# Substitutions in a minibinder for threonylcarbamoyl-AMP synthase

Threonylcarbamoyl-AMP synthase makes the activated intermediate that cells use to modify an adenosine next to the anticodon of certain tRNAs. The version targeted here comes from Gammaproteobacteria, and the minibinder has 68 residues arranged in three helices.

Target sequence: MLQLSSTQVTPVIAQGGVIAYPTEAVYGLGCDPDNDQAIEKLLAVKQRPWQKGLILVASSFEQLLPYVDVAQLTQAQLDFAHSKWPGPFTFVMPVKSHVSNKLRGEFDSIAVRVSAHPIVRELCDSLNKPLVSTSANLAGQDPVLTSRQILTDFADKIDALVLGDLGQQAQPSTIIDARSGLVLRNGQ

Starting binder: MREAYRRIIRRIIRQFAETHPLLQEDFEELFRVSANAIAIEDPIPFNRPFVREVFAEVFEEEMRLYAQ

Computed backbone of the complex, before any changes:
């Protein structure tokens, strides 16, 4: 696989490549959320059932507007999400009807995050769109925490590794259901 | 598997019940949230009908506890 900076990797993503990149706590796998073939490749690498859905990470909430059905949220629910962002919080929000089932899974919702991680933000800014995100691990294994392990585990499975350091979080993001405020996964 | 799902469902229901009365009308919202939580945690393929069956069981148990 290629080892590229966040600015060099944009053509790989644009061509439907699957990448590994550092996030707040663990390495993530990502691809273009608008390229169904890229999403299928990512799911195949993970052996992840499409029914479970995937996360979108972005550098701003504006990038998420094509995917999130904000009409189904109150201002208070939106204000709460914005109070946590940018940050290590993922919100499950109502999804627009056209969004691929491979992103939304079997749900009427999509998991989204506005990341504070500099590398993630640079990737999303360069693409001017969100990036698909899931933990970088093979089925049944723990998430990968080092670039060396990415190069070992994913050597012939993905197209590029984005150079950079993990963030300072000990745990993956907290996941909250935006409509109910209920915590699905606690990052603490 | 069933016990792992029960644990997740119980966690969701009790979180809700800390600040709300637990009523039959809450069933569908709490099922939606619980199903999402299970999909996030469970590595095996998601089986919505089975999840709903287990959810209904736990919801009934928790309703009895909070009715006391």
């Amino acid at each position: 696989m290629l080892q590229l900076s966040s600015t060099q990797v944009t053509p790989v993503i644009a061509q439907g490549g699957v990448i590994a990149y550092p996030t707040e706590a663990v390495y993530g796998l990502g691809c273009d959320p608008d390229n169904d073939q890229a999403i299928e490749k990512l799911l195949a690498v993970k052996q992840r059932p499409w029914q479970k859905g995937l996360i979108l990470v972005a550098s701003s909430f504006e990038q998420l507007l094509p995917y999130v059905d904000v009409a189904q949220l109150t201002q208070a629910q939106l204000d709460f999400a914005h109070s946590k962002w940018p940050g290590p919080f993922t919100f499950v929000m109502p999804v627009k009807s056209h969004v691929s089932n491979k992103l939304r899974g079997e749900f009427d919702s999509i998991a989204v995050r506005v990341s504070a991680h500099p590398i993630v933000r640079e990737l999303c800014d360069s693409l001017n769109k969100p990036l698909v995100s899931t933990s970088a691990n093979l089925a049944g294994q723990d998430p990968v925490l080092t670039s060396r392990q990415i190069l070992t585990d994913f050597a012939d499975k993905i197209d590029a590794l984005v150079l950079g350091d993990l963030g300072q979080q000990a745990q993956p993001s907290t996941i909250i259901d935006a409509r109910s405020g209920l915590v699905l996964r606690n990052g603490q | 598997m069933r016990e792992a799902y029960r644990r997740i469902i119980r966690r969701i229901i009790r979180q809700f019940a800390e600040t709300h009365p637990l009523l039959q009308e809450d069933f569908e919202e709490l099922f939606r949230v619980s199903a999402n939580a299970i999909a996030i945690e469970d590595p095996i393929p998601f089986n919505r009908p089975f999840v709903r069956e287990v959810f209904a069981e736990v919801f009934e148990e928790e309703m009895r506890l909070y009715a006391q």

The site on the target combines strand residues, including Ile175 and Asp177, with a loop running from Arg179 to Leu184, another loop carrying Glu106 and Phe107, and a helix bearing Gln51 and Lys52.

All structures and binding effects here, however plausible, are computed rather than measured. Each design modifies the current lead, the best sequence so far, which is initially the starting binder.

## Arginine 32 to aspartate, isoleucine 44 to valine

Changing arginine 32 to aspartate and isoleucine 44 to valine is predicted to weaken binding. On the binder's second helix, Arg32 forms a salt bridge with target Asp177 and lies against Arg179. Aspartate loses both contacts, while Val44, in the following loop, gains a backbone hydrogen bond to target Lys52. The lost bridge is the likelier cause, although the two effects are not separated.

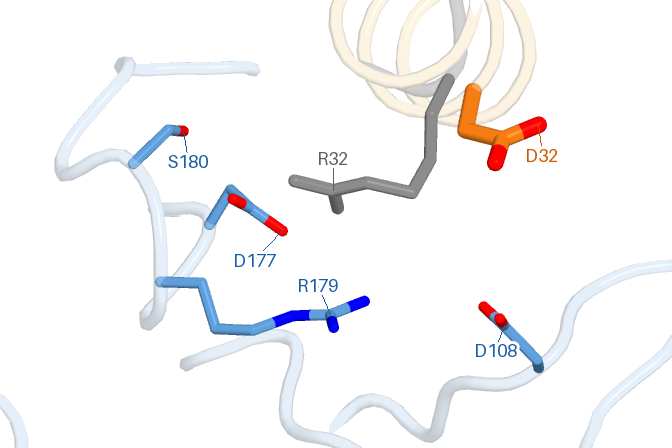
Arginine 32 to aspartate, with the old side chain in gray, the new in orange, and target Asp108, Asp177, Arg179 and Ser180 in blue. In every panel, a dashed line is a polar contact in that particular model; a bond that most other predictions lack is treated as absent in the text.

## Glutamine 15 to valine

On the first helix, glutamine 15 to valine is predicted to be severely damaging. Gln15 rests against target Leu182 and Val183 and hydrogen bonds to the Val183 backbone. Valine keeps only the Leu182 contact, and its short, nonpolar side chain cannot make that bond. Binder Arg11 shifts its own hydrogen bond from the backbone of target Leu184 to that of Val183, apparently without compensating.

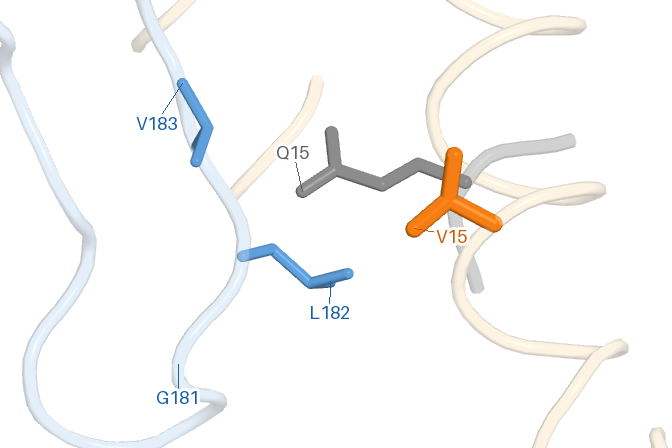
Glutamine 15 to valine, beside target Gly181, Leu182 and Val183.

## Phenylalanine 46 to leucine

The substitution of phenylalanine 46 to leucine is predicted to strengthen binding. This loop position trades packing against target Phe107 for a backbone hydrogen bond to Glu106. Binder Pro45 now meets target Gln51, and binder Arg11 bonds to the target's Val183 backbone, although binder Val33 and Asn36 lose contact with target Leu184 and Phe107, respectively. The smaller side chain may let the loop settle differently. This design becomes the current lead.

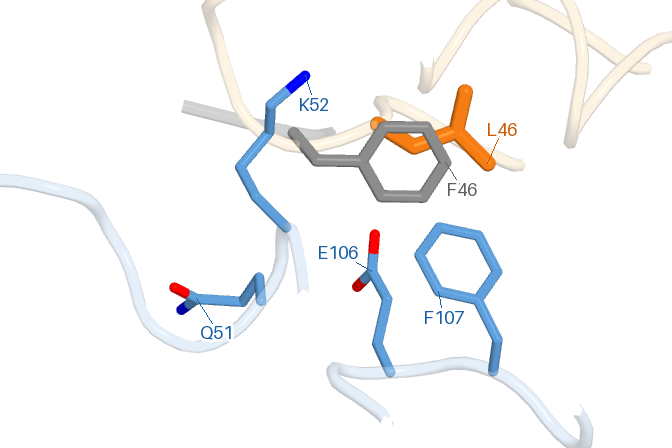
Phenylalanine 46 to leucine, with target Gln51, Lys52, Glu106 and Phe107.

## Isoleucine 40 to phenylalanine, methionine 63 to leucine

Together, isoleucine 40 to phenylalanine and methionine 63 to leucine are predicted to leave binding about the same. Ile40, on the second helix, touches target Ile175, Leu184 and Arg185. The larger ring gives up Arg185 and reaches target Val92 and Ala111, while position 63 makes no lasting contact. The broader packing brings no evident gain, and neither substitution is kept.

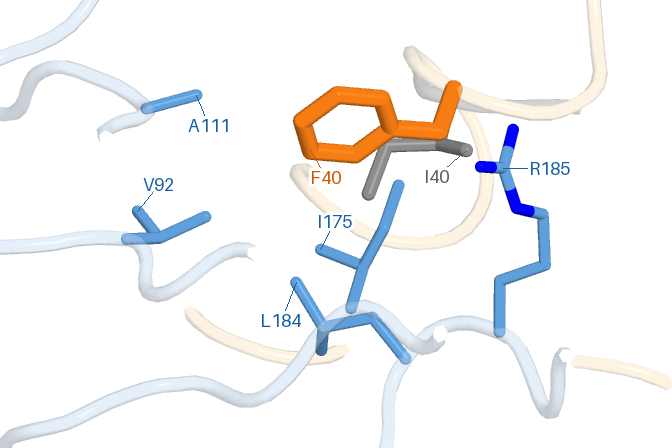
Isoleucine 40 to phenylalanine, among target Val92, Ala111, Ile175, Leu184 and Arg185.

## Methionine 63 to leucine

Alone, methionine 63 to leucine is predicted to be tolerated, with no clear benefit. Neither side chain at this third-helix position steadily engages the target, so Leu63 probably hides no large effect of Phe40 in the previous design. The current lead keeps methionine.

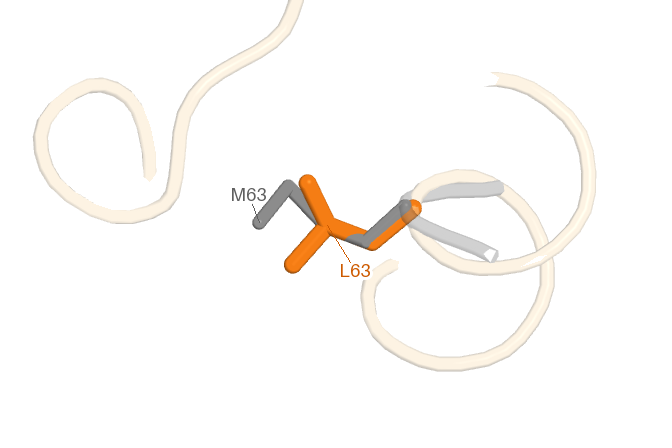
Methionine 63 to leucine, with no target residue close enough to be drawn.

## Arginine 48 to leucine

Binding is predicted to weaken when the binder's arginine 48 changes to leucine. The arginine, on the third helix, only grazes target Glu106 and Phe107, whereas leucine settles against Glu106. Binder Asn36 and Leu46 gain packing against target Phe107, but the contacts that arrived with Leu46, including both hydrogen bonds, disappear. Arginine may therefore matter through the arrangement of its neighbours.

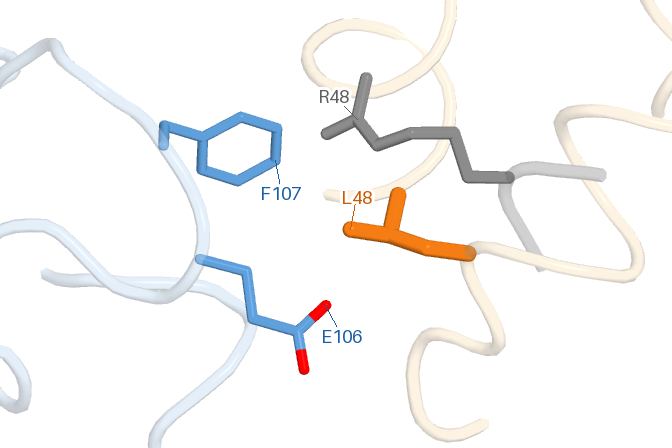
Binder arginine 48 to leucine, next to target Glu106 and Phe107.

## Isoleucine 40 to threonine

Changing isoleucine 40 to threonine is predicted to be damaging. Threonine retains the contact with target Arg185 but loses Ile175 and Leu184. It is branched like isoleucine, yet smaller and more polar, which probably makes it a poorer cover for those hydrophobic side chains.

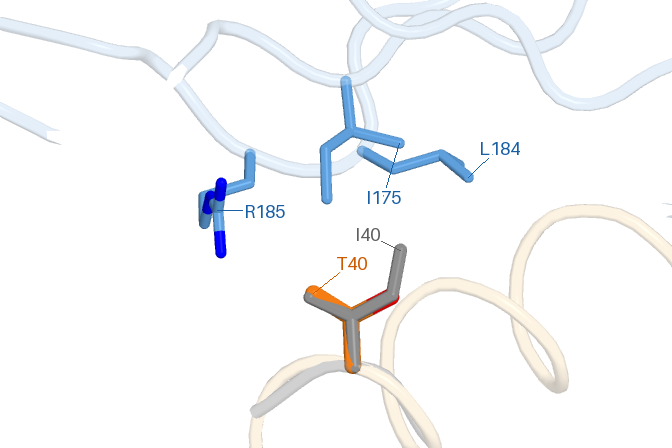
Isoleucine 40 to threonine, with target Ile175, Leu184 and Arg185.

## Glutamine 15 to tryptophan

The design carrying glutamine 15 to tryptophan is predicted to bind much more weakly. Tryptophan still touches target Val183 but loses Leu182, and the Val183 backbone loses its hydrogen bonds from both binder position 15 and Arg11. As with valine, hydrophobic contact seems a poor replacement for a well-placed amide.

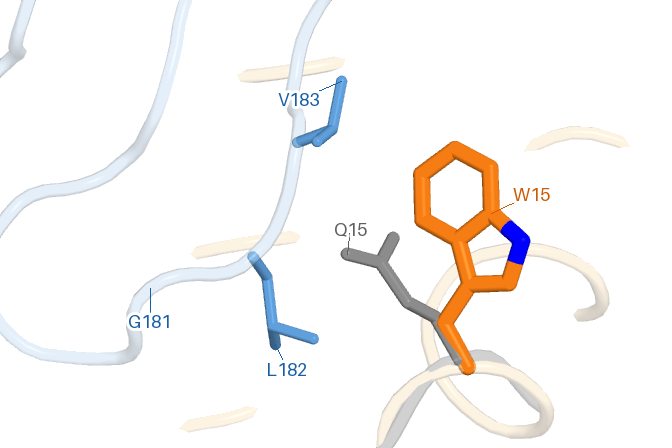
Glutamine 15 to tryptophan, beside target Gly181, Leu182 and Val183.

## Glutamine 15 and glutamate 29 to phenylalanine

Pairing glutamine 15 to phenylalanine with glutamate 29 to phenylalanine is predicted to weaken binding sharply. In the current lead, Glu29 merely brushes target Arg179 and Ser180. The new complex cannot be modelled reliably, so its contacts offer no explanation. Losing the Gln15 hydrogen bond would fit the earlier results, but Phe29 may also contribute.

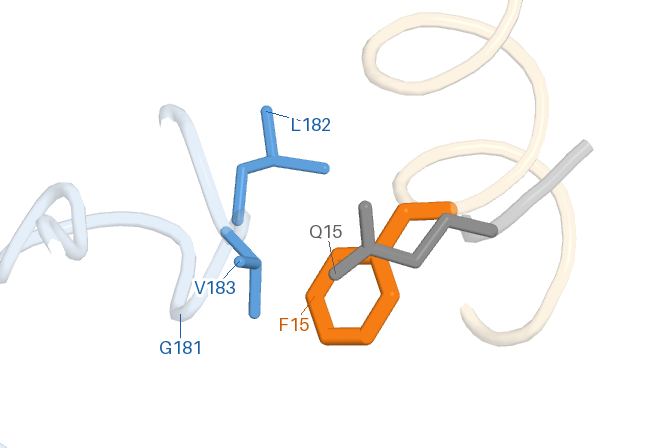
Glutamine 15 to phenylalanine, with target Gly181, Leu182 and Val183.

## Isoleucine 40 to glutamine

A change from isoleucine 40 to glutamine is predicted to be highly damaging. Of its target partners, the position keeps only Ile175, and farther away binder Leu46 loses its bond to target Glu106. Removing water from an amide is costly unless new hydrogen bonds repay it, and this hydrophobic patch probably offers little in return.

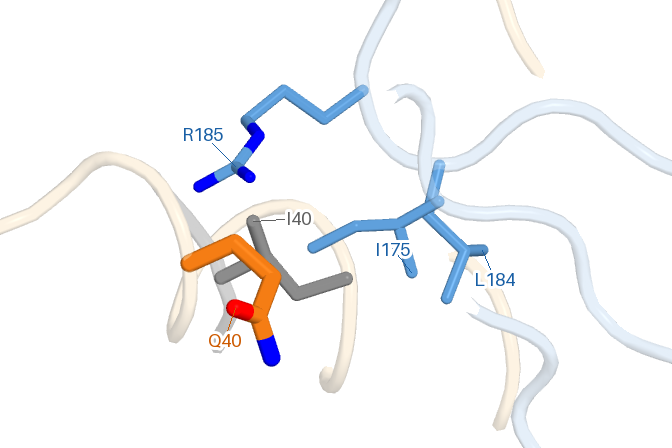
Isoleucine 40 to glutamine, near target Ile175, Leu184 and Arg185.

## Arginine 32 to phenylalanine

With arginine 32 changed to phenylalanine, binding is predicted to weaken greatly. The ring makes only glancing contact with target Ser109, and the Asp177 salt bridge and Arg179 packing are gone. Binder Val33 also loses touch with target Asp177. Both replacements of Arg32 suggest that its bridge outweighs any repulsion from the target's positively charged Arg179.

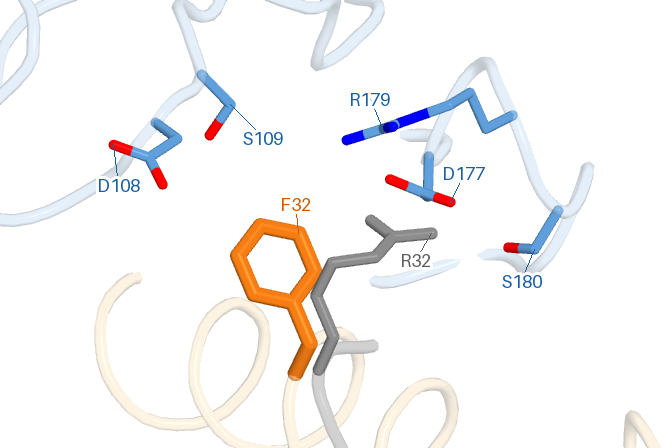
Arginine 32 to phenylalanine, with target Asp108, Ser109, Asp177, Arg179 and Ser180.

## Phenylalanine 16 to leucine, isoleucine 40 to methionine

The combination of phenylalanine 16 to leucine and isoleucine 40 to methionine is predicted to weaken binding. On the first helix, Phe16 lies against target Leu182, which the smaller leucine hardly reaches. Met40 keeps target Ile175 and Leu184 but loses Arg185. Thinner packing at position 16 or methionine's flexibility could be responsible, and new contacts from binder Ile12 and Val33 to target Leu184 do not appear to compensate.

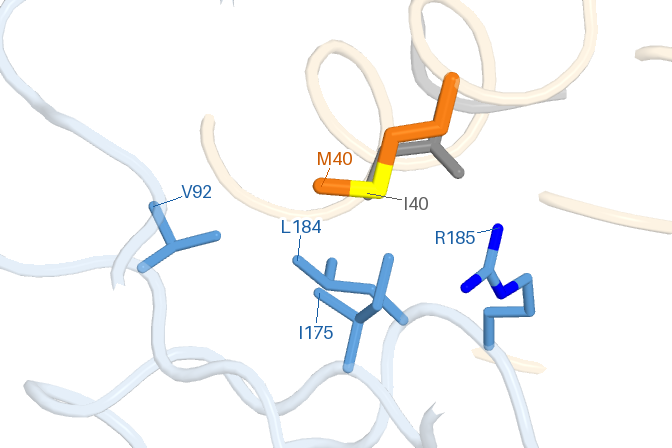
Isoleucine 40 to methionine, among target Val92, Ile175, Leu184 and Arg185.

## Valine 33 to tyrosine

On the second helix, valine 33 to tyrosine is predicted to be very damaging. Tyrosine keeps valine's contacts with target Asp177 and Leu182 and adds Ser180. However, binder Phe16 loses target Leu182, and binder Arg32 loses its salt bridge. The bulky ring seems to gain its contact by crowding out more valuable ones.

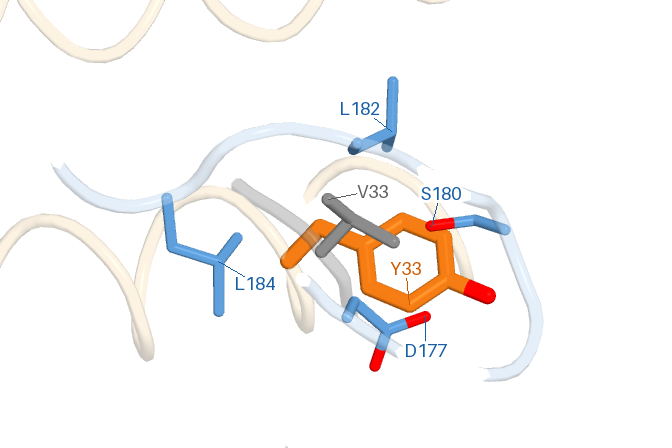
Valine 33 to tyrosine, with target Asp177, Ser180, Leu182 and Leu184.

## Isoleucine 40 to phenylalanine, proline 43 to aspartate

Combining isoleucine 40 to phenylalanine with proline 43 to aspartate is predicted to be advantageous. Phe40 keeps target Ile175 and Leu184, leaves Arg185, and extends to the hydrophobic strand residues Ile55, Val92 and Ala111. In the binder's loop, Pro43 skims target Pro49 and Lys52, while Asp43 has no stable partner. Binder Ala35 and Asn36 gain packing against target Phe107, though binder Ala39 and Asp42 lose their backbone bonds to target Lys52.

Removing a rigid proline may help the ring seat itself, but Asp43 is not tested alone and the earlier Phe40 design is neutral, so the credit belongs to the pair. Both join Leu46 in the current lead.

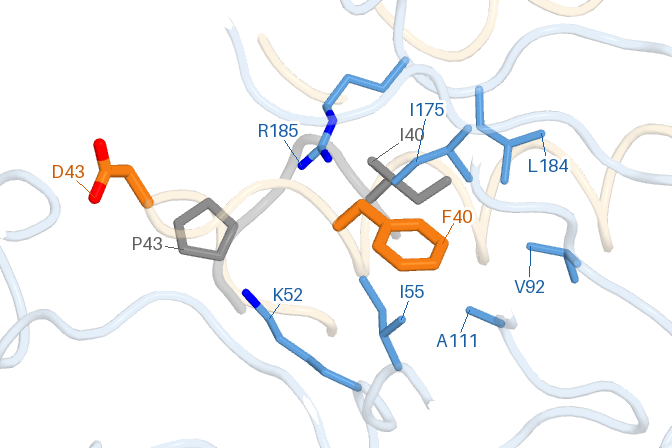
Isoleucine 40 to phenylalanine and proline 43 to aspartate, with target Lys52, Ile55, Val92, Ala111, Ile175, Leu184 and Arg185.

## Phenylalanine 16 to tryptophan, leucine 46 to tyrosine

Predicted binding is essentially unchanged by phenylalanine 16 to tryptophan with leucine 46 to tyrosine. Trp16 still covers target Leu182, and Tyr46 meets target Gln51, Lys52 and Phe107, just as Leu46 does in the current lead. The larger side chains seem to do the same jobs, and neither is carried forward.

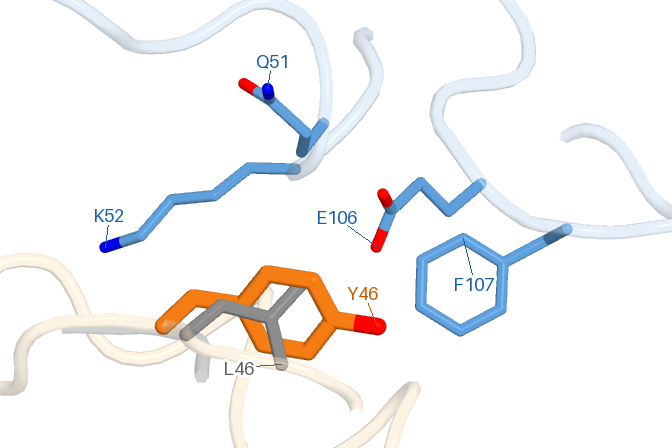
Leucine 46 to tyrosine, beside target Gln51, Lys52, Glu106 and Phe107.

## Asparagine 36 to glutamine, leucine 46 to phenylalanine

Changing asparagine 36 to glutamine and leucine 46 back to phenylalanine is predicted to be tolerated, without improvement. The longer Gln36 keeps target Phe107 and Leu184, adds Val92 and hydrogen bonds to Ser109, while Phe46 retains leucine's partners. The contacts do not explain why these additions bring no gain. The current lead stays.

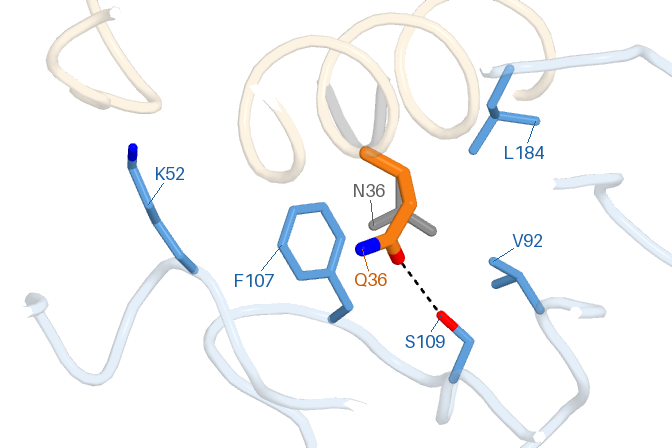
Asparagine 36 to glutamine, with target Lys52, Val92, Phe107, Ser109 and Leu184.

## The resulting binder

The best design carries isoleucine 40 to phenylalanine, proline 43 to aspartate and phenylalanine 46 to leucine. Together they are predicted to strengthen binding greatly over the start, and the interface is modelled with confidence.

Final binder: MREAYRRIIRRIIRQFAETHPLLQEDFEELFRVSANAIAFEDDIPLNRPFVREVFAEVFEEEMRLYAQ

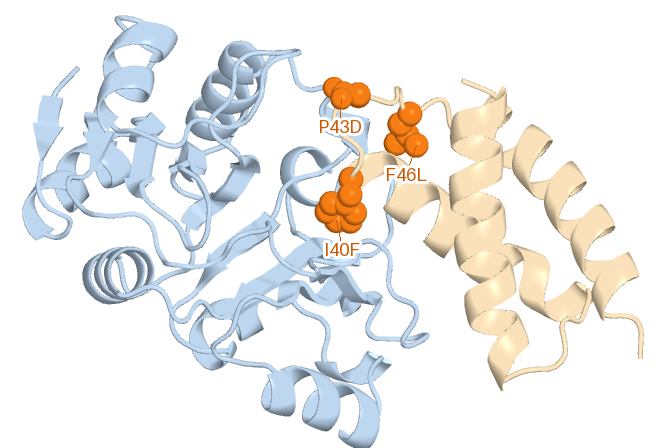
The whole final complex, with the target in pale blue, the binder in pale orange and the side chains that differ from the start as orange spheres.

## What this target wants from a binder

Along the target's Asp177 to Leu184 stretch, the predictions favor precise polar contacts surrounded by close packing. Binder Gln15 and Arg11 hydrogen bond to the target backbone, and binder Arg32 pairs with target Asp177. Against target Leu182, an aromatic residue suits binder position 16 and a compact valine suits position 33.

The target's hydrophobic strand patch favors a nonpolar side chain at binder position 40, with phenylalanine doing best when accompanied by Asp43. Binder position 46 lies against target Gln51, Lys52 and Phe107. Leucine helps there in the starting context, while aromatic residues appear tolerated in the later combinations. Nearby, binder Arg48, which bonds to the target's Glu106 backbone in the final model, is preferred to leucine.

The predictions argue against hydrophobic replacements for Gln15, removal of the positive charge at 32, a bulky ring at 33 and polar side chains at 40. They also suggest that a new contact is worth little if it displaces a neighbour's hydrogen bond or salt bridge.